The target is a helix-turn-helix protein from Methylobacterium.

Target sequence: MGKSGRSNGRIAPSDGRTLGERVASYLRAKHPEKTAPYVASEIGVSAETVRKWLEQGSVPNGAAMLALIRRYRMSFVDVVLGEDADEWIAELARQEEQERLEAEAAAIRQKLAFVMGGGSR

Starting minibinder: DENLEIAVEILKDFIEQIIKKPGLSEKKDKASKKLIKLLSFFLENDPGSPELIKKAEKIYKELASQ

Structure prediction before any mutation:
């Protein structure tokens, strides 16, 4: 017997604390050290503003949310949508993360080749 | 409005990524509509959201028809 889970297009609970907790958890996972300064630098807000999200569960305002979506992309969208996220959004988030990790690995290999005398040395 | 332009830029980038992936056009349309709804929600609780939706649908149709 399935419980009816369909609702009128609600994205997430609107009380702010649940969404704010998901955002804070995501940002701490992405940047385990110096979370607030790093995020603040990445999206152009004050570190104090980010600390409010992390410590008080405040929901970022709309402009900050857009900046977070721009910087952190589909994995952030997946977290924000929560129960409204479907498998396809989660798959896009995984594919983007894999591409990011592969690009980071390639950049590191290229840097090592440069230092080891492949570049200007 | 700067927030509207930022939202349009984000949407354009994400729709381009979605269109490039293999898969059914119906699933691409559904994912795009969820992104439009999410961006509209964060732009404002107010009038800016309908304008974003109109621009986003126009952008999606133009990109998908190519």
């Amino acid at each position: 017997m399935g419980k009816s889970g369909r609702s009128n297009g609600r994205i997430a609970p609107s009380d702010g604390r649940t969404l704010g907790e998901r955002v804070a958890s995501y940002l701490r996972a992405k940047h385990p050290e110096k979370t607030a300064p790093y995020v603040a630098s990445e999206i152009g807000v004050s570190a104090e503003t980010v600390r409010k999200w992390l410590e008080q569960g405040s929901v970022p305002n709309g402009a900050a949310m857009l900046a977070l979506i721009r910087r952190y992309r589909m994995s952030f969208v997946d977290v924000v949508l929560g129960e409204d996220a479907d498998e396809w959004i989660a798959e896009l988030a995984r594919q983007e993360e894999q591409e990011r990790l592969e690009a980071e690995a390639a950049a590191i290999r290229q840097k090592l080749a440069f230092v080891m005398g492949g570049g200007s040395r | 409005d700067e927030n509207l332009e930022i939202a349009v830029e984000i949407l354009k980038d994400f729709i381009e990524q979605i269109i490039k992936k293999p898969g059914l056009s119906e699933k691409k349309d559904k994912a795009s509509k969820k992104l439009i709804k999410l961006l509209s929600f964060f732009l404002e609780n107010d009038p800016g959201s309908p304008e974003l939706i109109k621009k986003a649908e126009k952008i999606y149709k133009e990109l998908a028809s190519q």

All structures and effects on binding are computed predictions, plausible but unmeasured.

The first variant has glutamine in place of Ile10, which lies in the binder's first helix against target Leu66, Ile69 and Arg70. The prediction is a better binder, which becomes the incumbent, the design on which further changes are made. Gln10 meets target Leu66 and Ala67, and the pose shifts, bringing binder Leu11, Ile18 and Leu24 onto target Leu66, Met74 and Trp88, respectively. These hydrophobic contacts may matter more than the glutamine itself.

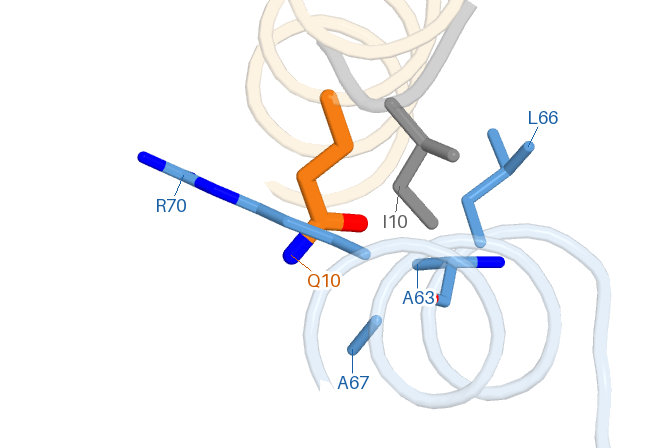
Glutamine (orange) in place of Ile10 (gray), with target Ala63, Leu66, Ala67 and Arg70 (blue) and the old binder overlaid on the new pose. Only one of the repeated predictions is pictured each time, with dashes for its possible hydrogen bonds; a bond that most other predictions lack is treated as absent in the text.

Phenylalanine in place of Ala7 changes a first-helix residue that touches target Ala63. Predicted affinity comes out far behind the incumbent's. No reliable pose emerges, perhaps because the ring cannot fit where a methyl group sat.

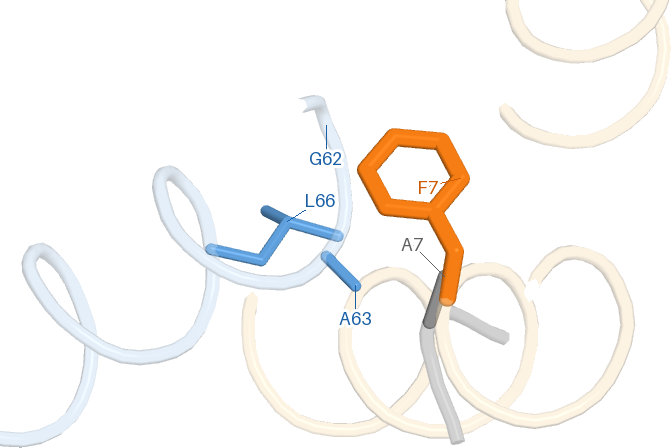
Phenylalanine in place of Ala7, with target Gly62, Ala63 and Leu66.

Tyrosine in place of Gln17 replaces a first-helix side chain that hydrogen-bonds to target Arg73. For predicted binding the change is beneficial, and it is kept. Tyr17 rests against target Arg73 and hydrogen-bonds to Glu96, suggesting a use for both ring and hydroxyl.

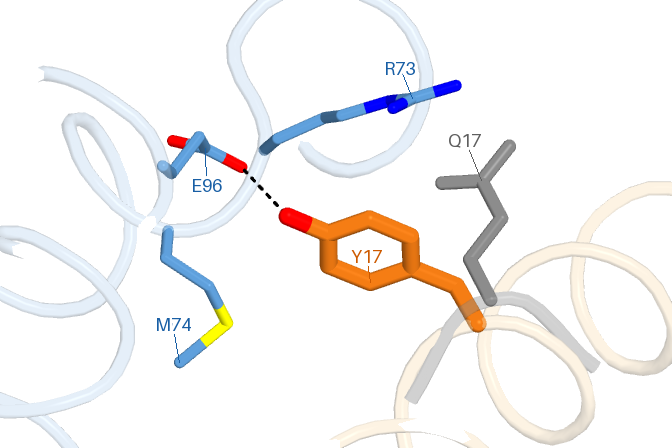
Tyrosine in place of Gln17, with target Arg73, Met74 and Glu96.

In the second helix, tyrosine in place of Phe41 adds a hydroxyl to a ring contacting target Leu19 and Leu81. The prediction is essentially no change in binding, so Phe41 stays. Tyrosine keeps both contacts, and its hydroxyl apparently adds little.

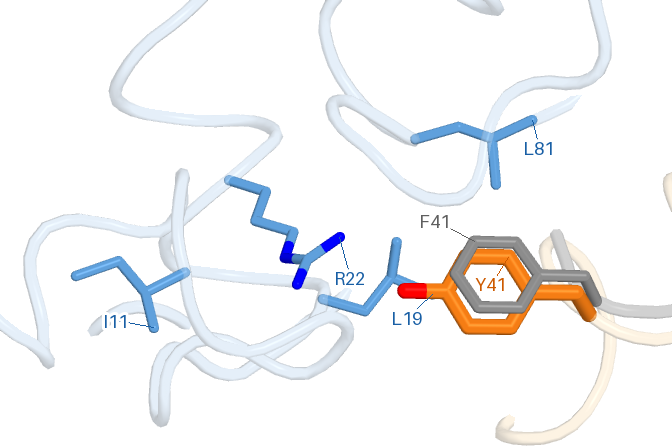
Tyrosine in place of Phe41, with target Ile11, Leu19, Arg22 and Leu81.

The next variant has isoleucine in place of Pro22, a loop residue grazing target Gln95, and alanine in place of Lys27, a second-helix residue without a steady partner. Its computed affinity comes out about even, and the incumbent stands. Ile22 only brushes target Leu92, and Ala27 has no lasting contact. Binder Tyr17 gains packing against target Glu96, possibly offsetting the separation of binder Leu24 from target Trp88.

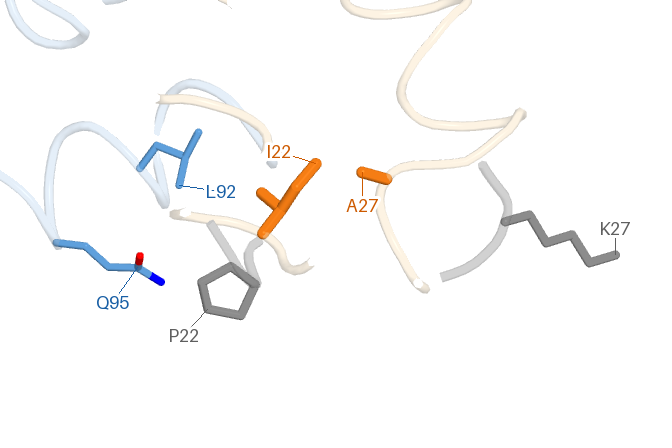
Isoleucine in place of Pro22 and alanine in place of Lys27, with target Leu92 and Gln95.

Lysine in place of Phe14 changes a first-helix residue lying against target Ile69 and Met74. For modelled binding this is severely detrimental. The binder cannot be placed with confidence, probably because a charge now faces a nonpolar patch that the ring covered.

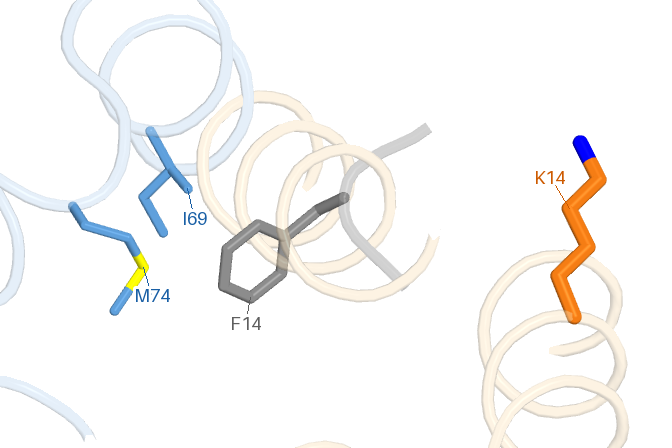
Lysine in place of Phe14, overlaid on the earlier pose, with target Ile69 and Met74.

Serine in place of Tyr17 exchanges the side chain that spans target Arg73 and Glu96. A worse binder is predicted. Ser17 hydrogen-bonds to target Arg73, while binder Lys21 meets target Glu96 but also nears the like charge of Arg73. That repulsion and the missing ring may outweigh a new contact between binder Ile18 and target Leu92.

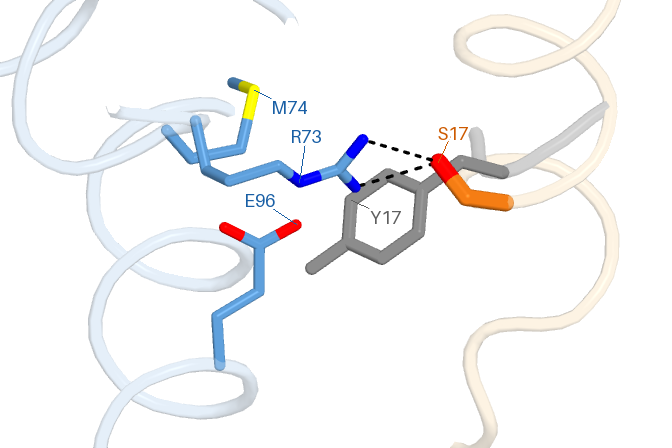
Serine in place of Tyr17, with target Arg73, Met74 and Glu96.

Isoleucine in place of Gln10 comes together with leucine in place of Ala31. The glutamine touches target Leu66 and Ala67, hydrogen-bonding to the latter's backbone; the second-helix alanine has no steady contact. Predicted affinity comes out ahead, and both changes are carried forward. In a shifted pose, Ile10 regains target Leu66, Ile69 and Arg70, while Leu31 reaches target Met74 and Trp88. This hydrophobic bridge could explain why reversing an earlier gain is tolerated, but neither change is tested alone on this design.

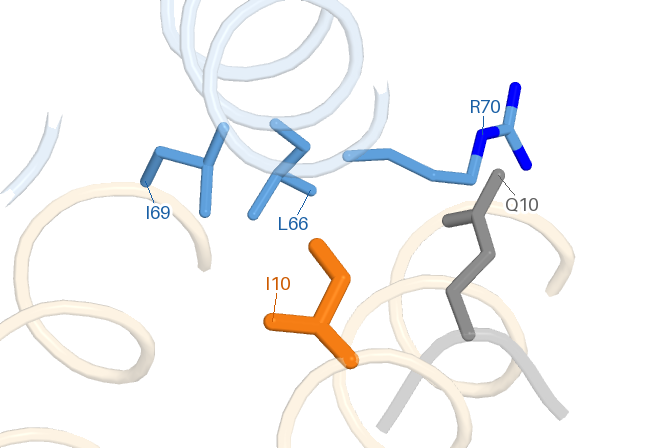
Isoleucine in place of Gln10, with target Leu66, Ile69 and Arg70 and the old binder overlaid on the new pose.

Isoleucine in place of Pro22 and alanine in place of Lys27 are now tried on this incumbent, where the proline has no steady partner and the lysine lies against target Trp88. The pair is predicted to be strongly detrimental to binding. Ile22 meets target Leu92, Ala27 loses Trp88, and the pose shifts, with binder Ile10 leaving target Ile69 and binder Phe14 leaving target Arg73. A formerly neutral pair may become costly once its surroundings engage the target differently.

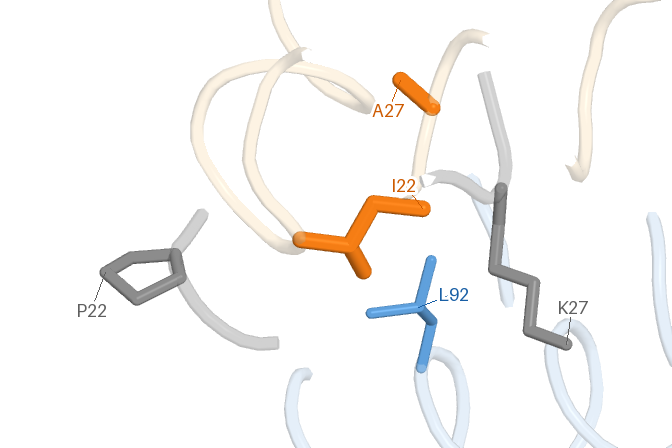
Isoleucine in place of Pro22 and alanine in place of Lys27, with target Leu92 and the old binder overlaid on the new pose.

A first-helix variant combines tryptophan in place of Ile10, glutamate in place of Asp13 and glutamine in place of Phe14. The isoleucine and phenylalanine together cover target Leu66, Ile69, Arg70, Arg73 and Met74, while the aspartate grazes Arg73. The prediction is a far worse binder, without a dependable pose. Crowding at position 10 and loss of the nonpolar ring at 14 are both plausible causes.

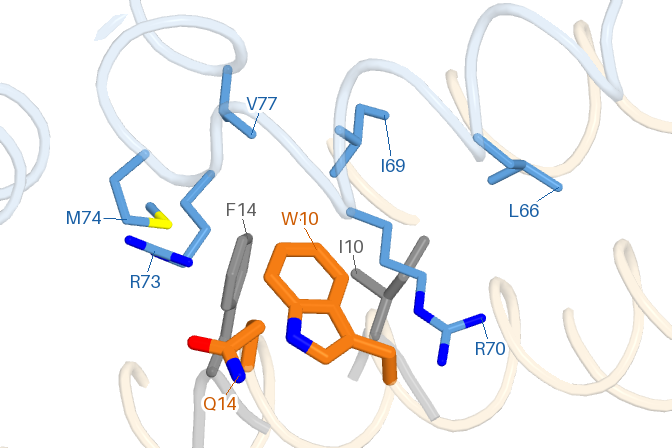
Tryptophan in place of Ile10 and glutamine in place of Phe14, with target Leu66, Ile69, Arg70, Arg73 and Met74.

Another variant carries alanine in place of Lys27, tyrosine in place of Phe41 and lysine in place of Glu62. Lys27 contacts target Trp88, Phe41 brushes target Ile11, and Glu62, in the binder's third helix, has no steady partner. Computed affinity comes out behind the incumbent's. Ala27 still touches Trp88 and the other new residues make no lasting contact, but binder Ile18, Lys30 and Lys34 lose target Leu92, Trp88 and Ile89, respectively. These indirect losses may explain the decline.

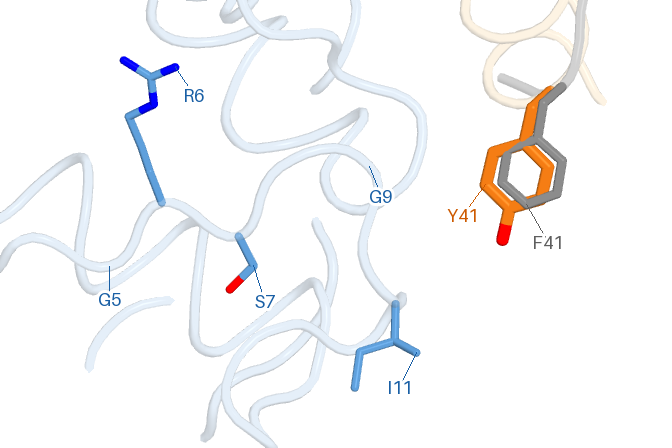
Tyrosine in place of Phe41, with target Arg6, Ser7 and Ile11.

Tyrosine in place of Leu31 changes the residue bridging target Met74 and Trp88. For predicted binding it is highly detrimental. Tyr31 leaves Met74 and lies against target Trp88, Glu91 and Leu92; binder Phe14 loses target Ile69, and binder Lys21 its salt bridge to target Glu99. The ring seems too large for the leucine's niche.

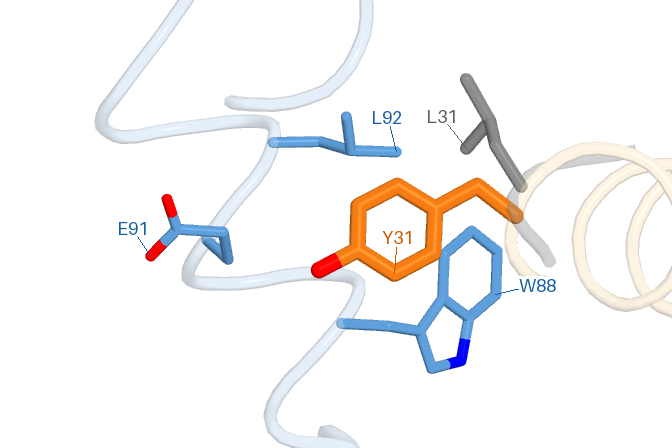
Tyrosine in place of Leu31, with target Trp88, Glu91 and Leu92 and the old binder overlaid on the new pose.

Phenylalanine in place of Leu38 enlarges a second-helix residue touching target Val80. A much worse binder is predicted. The ring reaches target Ile69, Val77, Val80 and Leu81, yet binder Lys27 and Lys30 lose target Trp88, and binder Leu31 loses target Met74. Extra local packing may come at the price of levering away the start of the helix.

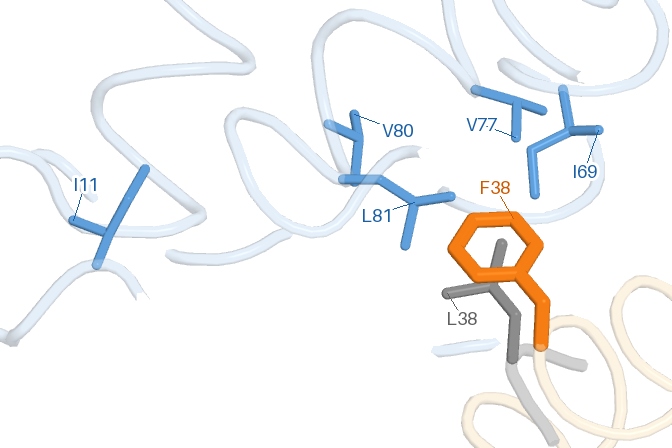
Phenylalanine in place of Leu38, with target Ile69, Val77, Val80 and Leu81.

Phenylalanine in place of Lys27 is paired with serine in place of Lys34. Both lysines lie against target Trp88; Lys34 also touches Ile89, hydrogen-bonds to the Asp84 backbone and forms a salt bridge with Asp86. Modelled affinity falls far behind the incumbent's. Both new residues keep Trp88, but the short, uncharged serine makes none of the other contacts, a likely though unisolated cause.

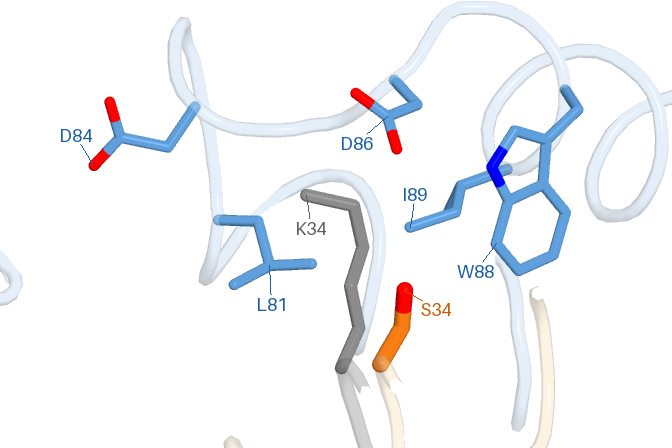
Serine in place of Lys34, with target Asp84, Asp86, Trp88 and Ile89.

Next come valine in place of Phe41, valine in place of Leu43 and aspartate in place of Asn45. The first two original residues graze target Ile11 and Leu66, respectively, while the loop asparagine has no steady partner. The combination is detrimental to predicted binding. None of the new residues holds a contact, and despite gains elsewhere, binder Tyr17, Ile18 and Leu24 all lose target Leu92, which may account for the cost.

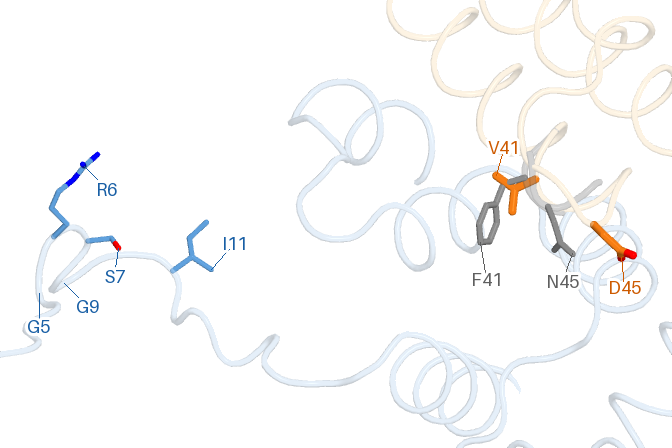
Valine in place of Phe41 and aspartate in place of Asn45, with target Arg6, Ser7 and Ile11.

A further variant has glutamate in place of Lys21, methionine in place of Leu31 and isoleucine in place of Leu38. The loop lysine pairs with target Glu99, and the leucines cover target Met74, Trp88 and Val80. The prediction is a far worse binder, with no trustworthy pose. Charge reversal opposite Glu99 is a reasonable suspect, although reshaping the two hydrophobic residues could also contribute.

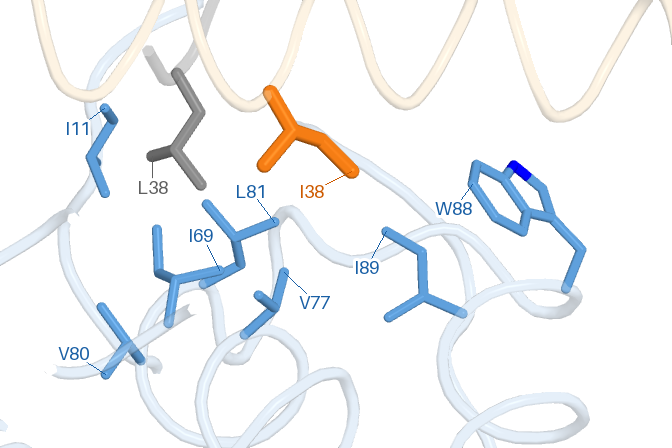
Isoleucine in place of Leu38, with target Ile69, Val77, Val80 and Leu81.

Alanine in place of Ile18 and arginine in place of Lys27 change residues touching target Leu92 and Trp88, respectively. Expected affinity comes out far behind. Arg27 retains Trp88, whereas Ala18 scarcely reaches Leu92, so lost hydrophobic bulk at position 18 is the likelier explanation, though it is not tested alone.

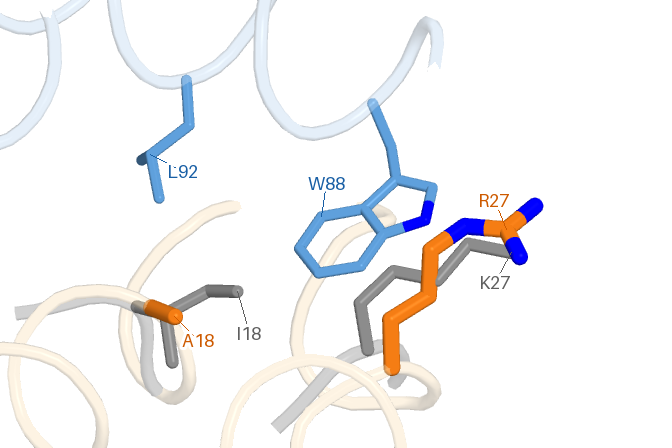
Alanine in place of Ile18 and arginine in place of Lys27, with target Trp88 and Leu92.

Asparagine in place of Lys37 is combined with tyrosine in place of Phe41 and, in the third helix, arginine in place of Lys55. Phe41 brushes target Ile11, and neither lysine has a steady partner. For predicted binding the combination is beneficial, and it is kept. No new residue holds a target contact, and binder Phe42 loses target Val80, so the contacts do not explain the gain.

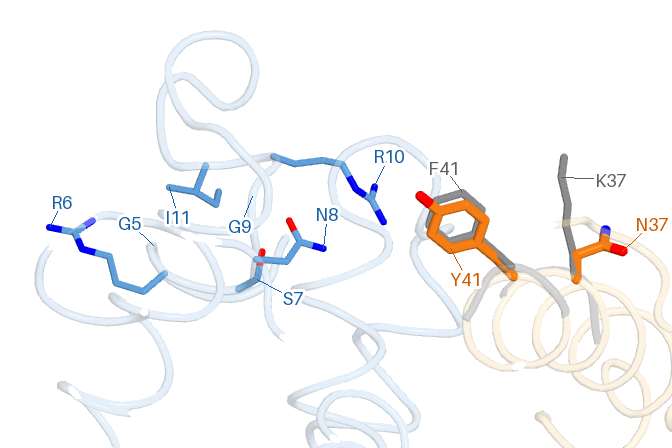
Tyrosine in place of Phe41 and asparagine in place of Lys37, with target Gly5 through Ile11.

This variant is the best overall and is predicted to bind far better than the starting design, from which it differs by Tyr17, Leu31, Asn37, Tyr41 and Arg55.

Final sequence: DENLEIAVEILKDFIEYIIKKPGLSEKKDKLSKKLINLLSYFLENDPGSPELIKRAEKIYKELASQ

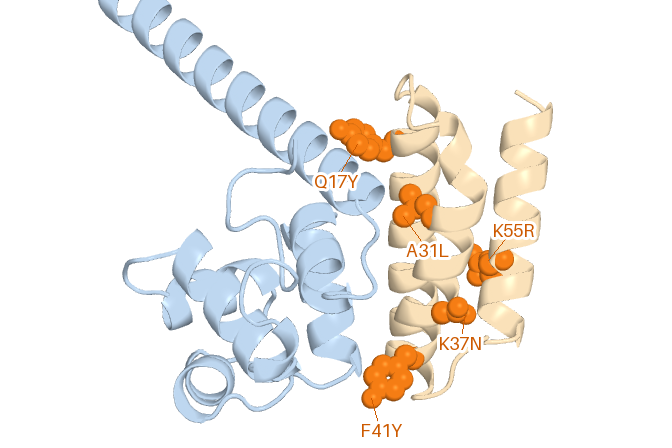
The final complex, with the target pale blue, the binder pale orange and side chains that differ from the start as orange spheres.

The predictions favor a binder whose first two helices cover the target's hydrophobic surface from Leu66, Ile69 and Met74 to Trp88 and Leu92. In the first helix, they favor a small residue at position 7, a nonpolar ring at 14, tyrosine at 17 and probably a substantial aliphatic side chain at 18; position 10 accepts isoleucine or glutamine, depending on the pose. In the second, leucine suits position 31, against target Met74 and Trp88, and position 38, against target Val80 and Leu81. Binder Phe42, never varied, covers target Leu66 and Ile69, while binder Leu24, Lys27 and Lys30 gather around target Trp88.

Complementary charges border this surface: binder Glu9 and Asp13 pair with target Arg70 and Arg73, and binder Lys21 and Lys34 with target Glu99 and Asp86. The predictions argue against aromatic bulk at binder positions 7, 31 and 38 and against lysine at 14. Less directly, since the changes came in groups, they disfavor reversing the charge at 21 or shortening the side chains at 18 and 34.